Design review of a minibinder against a LytTR-type domain

A leucine on one of the target's strands lay at the heart of the site, with nonpolar binder side chains gathered around it. The target was an HTH LytTR-type domain-containing protein from Butyrivibrio, possibly a single domain of it.

Target sequence: MDSRIFSKQHGGGVALLRQSEIVYLQVDDKYINIYTDTNKYYVRSSLNECMRKLEKNFVRISRNVVVNFDNAVCVQDGEVIVNNGDKLSVSRRRWKEVKMAYMVYLNEK

Starting minibinder, 67 residues: HPPPERVRLDTRFEGDSLVVTATVENPDRARSRTYSFPLRPEDAGVDLLLASNEDGSAAAVQRVRVV

Predicted complex (target, then binder):
Amino acid sequence: MDSRIFSKQHGGGVALLRQSEIVYLQVDDKYINIYTDTNKYYVRSSLNECMRKLEKNFVRISRNVVVNFDNAVCVQDGEVIVNNGDKLSVSRRRWKEVKMAYMVYLNEK
Amino acid sequence: HPPPERVRLDTRFEGDSLVVTATVENPDRARSRTYSFPLRPEDAGVDLLLASNEDGSAAAVQRVRVV
């Protein structure tokens, strides 16, 4: 996969990422960590702001995590398992809607 | 308590590159940086996420679809 330029300057930089390569996003204090299968990126933003710029296959599964269903392996037992083997907990109150959303996603793709 | 600085991202395609100008919108500290990302033919139609952190205090996130 084509790696994108990330300007690693002390105090800042710009990353350009293919959305298909993003596995999940996670809140870390005032930053959002953006995980691909090989790298970790970050941006000083909010999960809501990031979601407004992501395609519909990105789904919020808890207060702190958004997952790319394109990179989910399975959704079961209150968790999403992703391509890199990470297990992402789904909040109890979102579990029913996340499970339903994944079934819809699988039916449409 | 001052509000967080905002970053405006301006994108344009020049030749085979996506050119990004990140501008910090602060009257006292206005500054811009320009970045160029080479694109390949297989990038056409791909959805990208552009994430910018300028000097740790200003950030922006933008969706870009390659034409």
């Amino acid at each position: 996969m084509d790696s994108r330029i990330f300007s690693k300057q002390h105090g800042g930089g710009v990353a350009l990422l293919r959305q298909s390569e993003i596995v999940y996003l996670q809140v870390d204090d005032k930053y959002i960590n953006i995980y691909t299968d090989t790298n970790k990126y970050y941006v000083r933003s909010s999960l809501n702001e990031c979601m407004r710029k992501l395609e519909k296959n990105f789904v919020r599964i808890s207060r702190n995590v958004v997952v790319n269903f394109d990179n989910a392996v399975c959704v079961q037992d209150g968790e999403v398992i992703v391509n890199n083997g990470d297990k992402l907990s789904v909040s109890r109150r979102r579990w029913k809607e996340v499970k339903m959303a994944y079934m819809v996603y699988l039916n449409e793709k | 308590h001052p509000p967080p600085e905002r970053v405006r991202l301006d994108t344009r395609f020049e030749g085979d590159s996506l050119v990004v100008t990140a501008t910090v919108e602060n009257p006292d500290r206005a500054r811009s940086r320009t970045y160029s990302f080479p694109l390949r033919p297989e990038d056409a139609g791909v959805d990208l996420l552009l994430a910018s952190n300028e000097d740790g205090s200003a950030a922006a996130v933008q969706r870009v679809r390659v034409v």

Every structure and every verdict on binding here came from computation, not from experiment.

That leucine was target L16. In the starting model, the binder's fourth strand and the following loop ran alongside it, with binder D47, L49, A51 and N53 making backbone hydrogen bonds to target Q19, L17, A15 and G13, respectively. All swaps were in the binder, and each mutant was compared with the parent, the best design up to that point.

Mutant 1. R33V/F37H changed the third strand, where R33 had grazed target Q9 and F37 had rested against target I5, V14 and L16. The pair was predicted to weaken binding greatly. The binder could no longer be placed reliably. A polar histidine may have suited that greasy patch poorly, though the valine could have contributed.

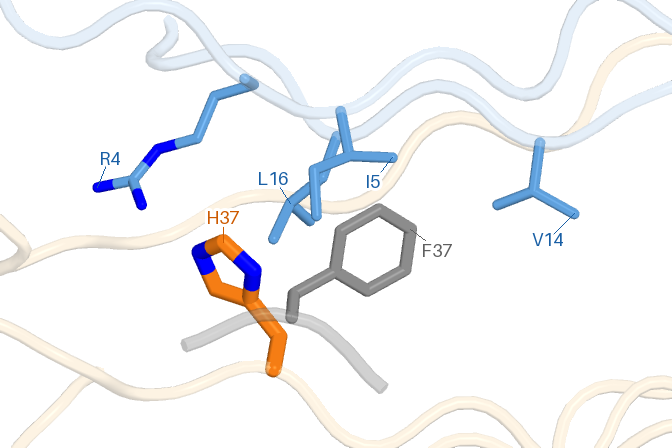
F37H beside target I5, V14 and L16, with the old side chain gray, the new one orange and target residues blue. These views use one predicted model apiece and draw its polar contacts as dashes; the description keeps to bonds found in a majority of the models.

Mutant 2. F37M/P38L replaced the same phenylalanine on target I5, V14 and L16, along with a proline that had no lasting target contact. This was a far poorer predicted binder. No dependable model of the complex emerged. Flexible methionine and the loss of proline's backbone restraint may together have loosened the end of the strand.

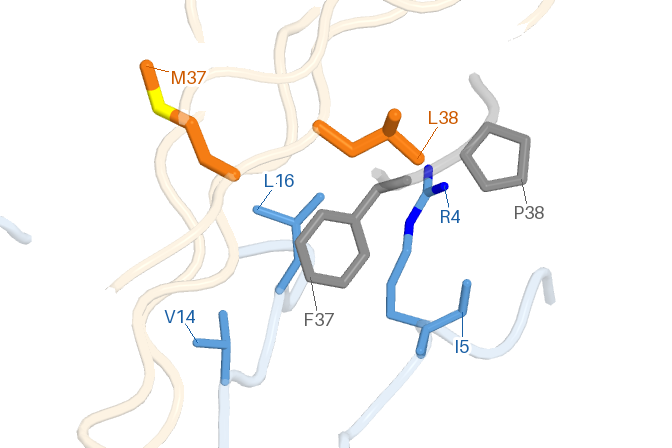
F37M/P38L near target R4, I5, V14 and L16.

Mutant 3. L49V/N53S shortened two backbone-paired residues. L49 had also touched target I22 and L54, while N53 had met target V43 and hydrogen-bonded to the backbone of target Y42 and R44. Predicted binding weakened, and the binder's position became uncertain. The shorter side chains plausibly fell short of those partners.

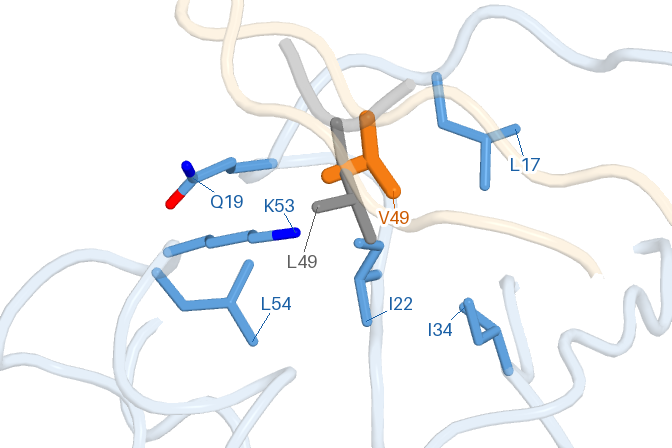
L49V among target L17, I22, I34 and L54.

Mutant 4. In L50Y/A51S, the old leucine had covered target V14 and L16, and the alanine had paired with target A15 while touching target V43. The mutant was predicted to bind much more weakly and had no trustworthy placement. Extra bulk and hydroxyl groups may have been hard to bury against these nonpolar residues.

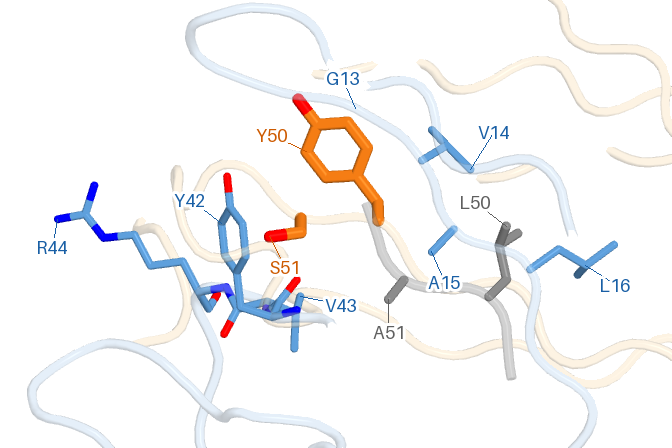
L50Y/A51S with target V14, A15, L16 and V43.

Mutant 5. S57T/Q62A altered peripheral residues, S57 having brushed target R44 and Q62 target K53. It was a better predicted binder and became the parent. T57 made a backbone hydrogen bond to target R44, while A62 had no steady partner. The binder also shifted, and its strand pairing slipped by one residue: binder L48 now paired with target L17, and binder S52 with target G13. Binder E42 and A44 gained backbone bonds to target R18, and binder D47 left both its pairing with target Q19 and the like charge of target E55. The new seating may have mattered more than either side chain.

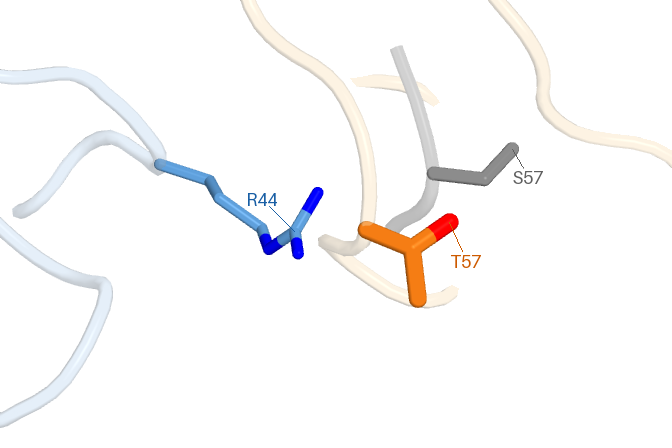
S57T next to target R44.

Mutant 6. L49F/S52Q changed the fourth strand, where L49 now lay against target L16 and S52 paired with target G13. The swaps were predicted to weaken binding sharply. With no reliable complex to inspect, one possible reason was that larger side chains crowded the closely paired strands.

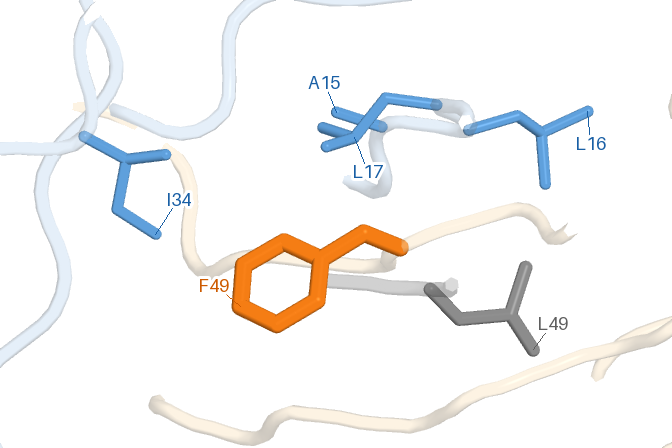
L49F near target A15, L16, L17 and I34.

Mutant 7. L39F/R40E fell in a loop, where L39 had no regular target contact and R40 sat near the similarly charged target R4. A much poorer predicted binder resulted, with no settled position on the target. Reversing the charge might have been expected to help, so the contacts did not explain the loss.

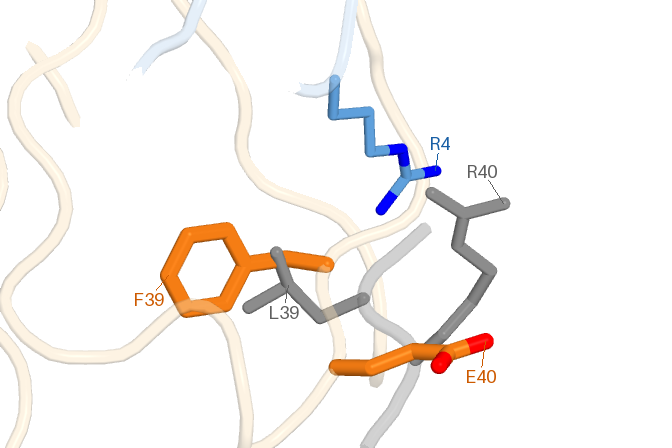
L39F/R40E beside target R4.

Mutant 8. F37I/V46E replaced a phenylalanine lying on target V14 and L16 and a valine lying on target L16 and R18. The pair was predicted to strengthen binding greatly, and both swaps were carried forward. I37 touched target R4 and L16. E46 paired its backbone with target Q19 and leaned against that residue and target E55, despite the latter's like charge. Longer strand pairing probably outweighed the repulsion and a lost contact between binder L50 and target V43, although neither swap was tested alone.

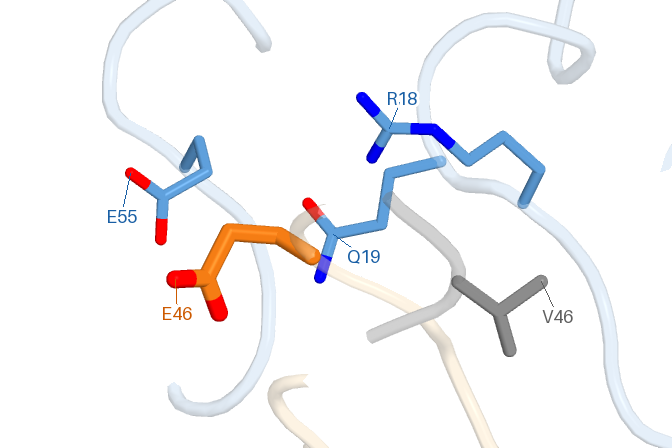
V46E with target R18, Q19 and E55.

Mutant 9. D55M/A58L put larger nonpolar side chains into a loop where D55 had only skimmed target H10, and A58 target R44. Predicted binding fell steeply. M55 just reached target G11 and G12, and L58 found no steady partner. The binder shifted, its E42 and D43 gaining salt bridges to target R18 while its E46 lost the pairing with target Q19. The salt bridges apparently could not make up for the disturbed strand.

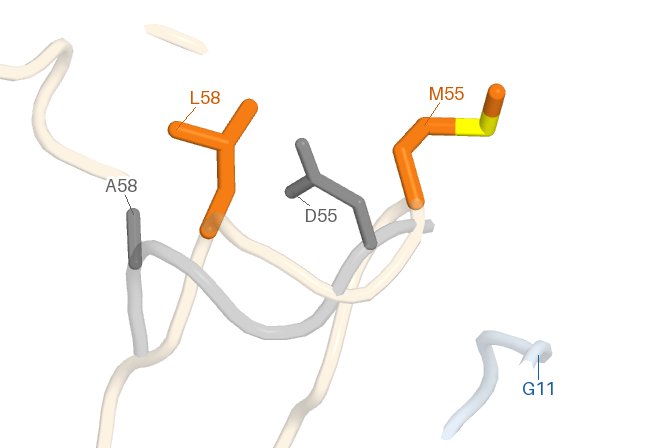
D55M/A58L near target G11.

Mutant 10. E46Y/G56F replaced the glutamate paired with target Q19 and a loop glycine whose backbone bonded to target Y31. It was a far poorer predicted binder. Y46 lay against target L16, L17 and R18 without the backbone pairing, and F56 kept no target contact. Losing those hydrogen bonds likely cost more than the new packing returned.

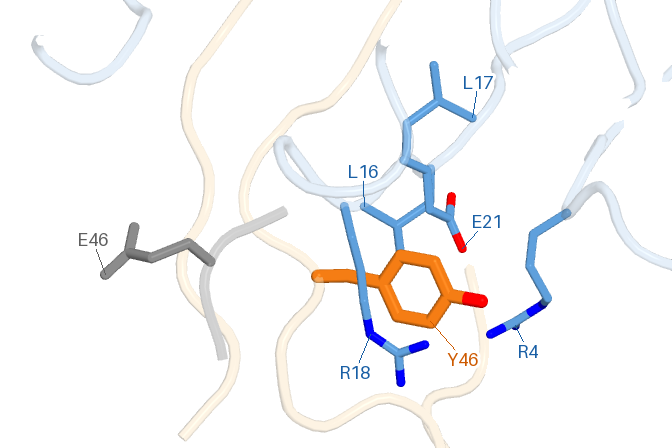
E46Y beside target L16, L17 and R18.

Mutant 11. In L48T/S52L, the old leucine had paired with target L17 and touched target L54, while the serine had paired with target G13 and touched target F6. The swaps were predicted to weaken binding severely, leaving no credible bound arrangement. Threonine may have been too small and polar for its surroundings, and leucine too bulky for position 52.

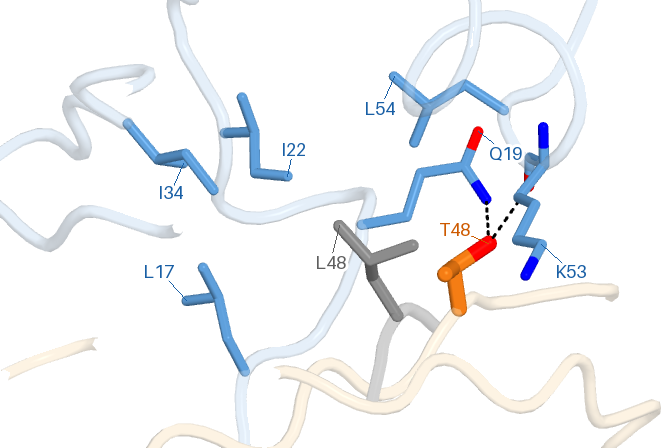
L48T among target L17, I22, K53 and L54.

Mutant 12. D47W/A51G exchanged an aspartate lying across target L16, L17 and R18 and an alanine in faint contact with target G13, V14 and V43. Predicted binding strengthened, and this mutant became the parent. W47 covered the same stretch and added a backbone hydrogen bond to target Q19, while G51 stayed marginal. Binder D43 gained a salt bridge to target R18, and binder R33 and L48 reached target K8 and K53, respectively, though binder I37 left target L16. A nonpolar cover plausibly suited that leucine better than a carboxylate, but the glycine's share was not separated.

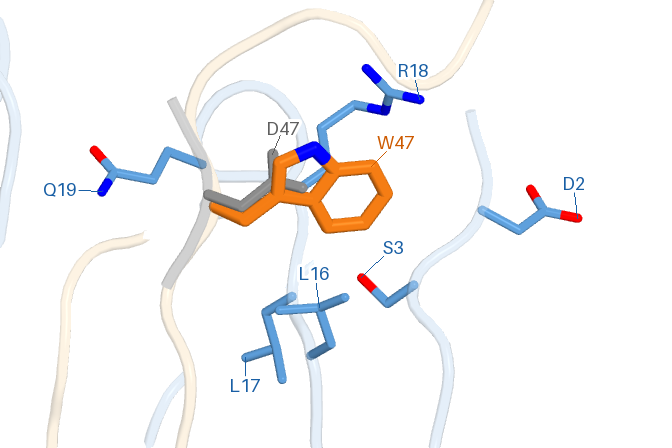
D47W with target L16, L17, R18 and Q19.

Mutant 13. E46R/S52T changed both ends of the paired strand: E46 had bonded to target Q19 near the like-charged target E55, and S52 to target G13. The mutant was a much poorer predicted binder. Yet both pairings survived, R46 formed a salt bridge with target E55, and T52 added a hydrogen bond to target G13. The cost may have arisen elsewhere, since binder I37, D43 and L50 lost their respective contacts with target R4, R18 and A15.

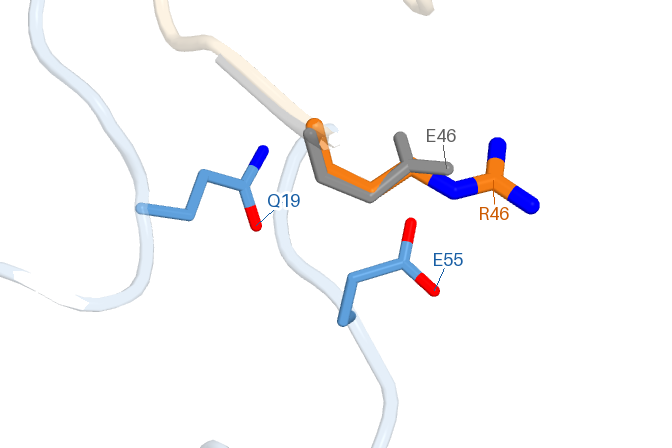
E46R next to target Q19 and E55.

Mutant 14. I37F/E54H restored phenylalanine where I37 had touched target R4 and F6, and replaced a glutamate at the fringe of target H10, G11 and G12. Predicted binding was essentially unchanged, so the parent stayed. F37 returned to target V14 and L16, H54 met target G11, and binder R33 left target K8. Position 37 seemed to accept either hydrophobic residue, which suggested, without proof, that V46E had driven the gain in mutant 8.

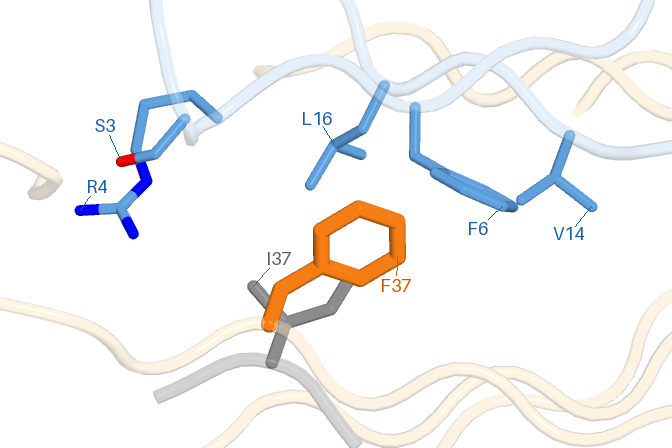
I37F among target R4, F6, V14 and L16.

Mutant 15. L9Y/A60E replaced residues in glancing contact with the target, L9 with its V14 and A60 with its V43. The pair was predicted to weaken binding greatly. Y9 settled against target V14 and E60 had no steady partner, while binder G56 and T57 lost their backbone bonds to target Y31 and R44. One or both swaps may have displaced that binder loop.

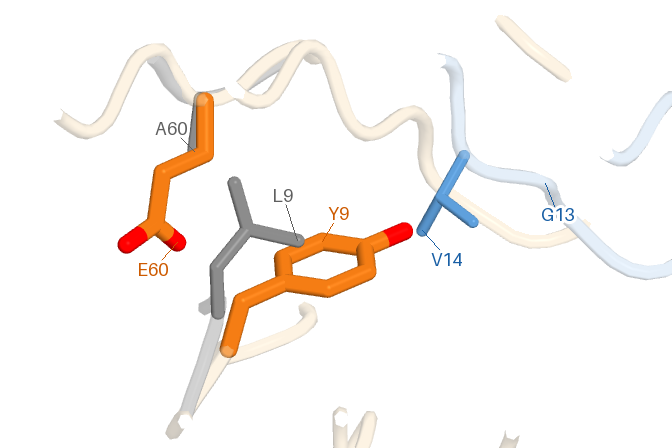
L9Y/A60E with target G13 and V14.

Mutant 16. W47L/V61I changed the tryptophan over target L16, L17 and R18 and a valine against target V43 and K53. It was about as good a predicted binder as the parent, which was retained. L47 kept the tryptophan's contacts, including the backbone bond to target Q19, and I61 added target C50, while binder A44 lost its bond to target R18. An aromatic ring therefore seemed unnecessary at position 47.

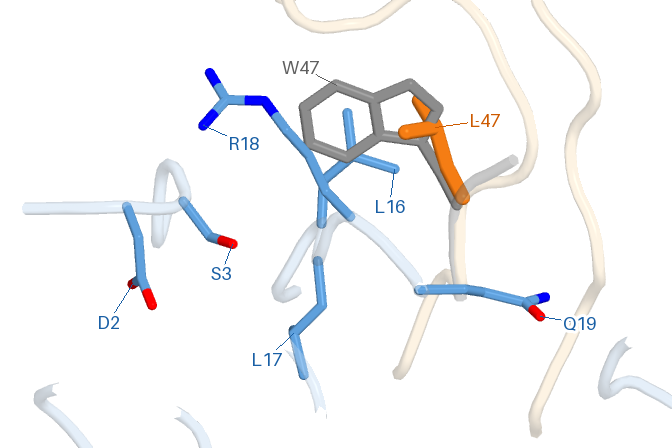
W47L beside target L16, L17, R18 and Q19.

The best design was mutant 12, which carried F37I/V46E/D47W/A51G/S57T/Q62A. It was a far better predicted binder than the start, and its interface was modelled with confidence.

Final sequence: HPPPERVRLDTRFEGDSLVVTATVENPDRARSRTYSIPLRPEDAGEWLLLGSNEDGTAAAVARVRVV

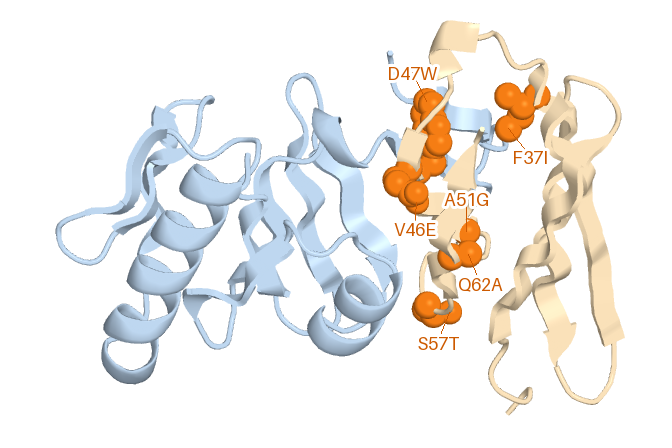
The final complex, with the target pale blue, the binder pale orange and side chains that differ from the start as orange spheres.

The predictions favored a long backbone pairing, with binder positions 46, 48, 50 and 52 bonded to target Q19, L17, A15 and G13. Nonpolar side chains lined both faces of that strand. On one, binder L48 met target I22 and L54, and binder L50 met target A15, L17, I34 and V43. On the other, binder L49 and a tryptophan or leucine at 47 covered target L16. The best-ranked binders also had isoleucine or phenylalanine at 37, glutamate at 46, a small serine at 52 and valine or isoleucine at 61. At the edges, binder D43 formed salt bridges with target R4 and R18, and binder G56 and T57 held target Y31 and R44 through backbone bonds.

Because swaps came in pairs, the cautions applied to combinations. The predictions disfavored mutants that put polar groups at binder positions 37, 48 or 50, enlarged 52, or added bulk to the loop from 55 to 58. Mutants that reversed a charge to complement target R4 or E55 also fared badly, and a new salt bridge was no assurance of better predicted binding when pairing or packing was lost elsewhere.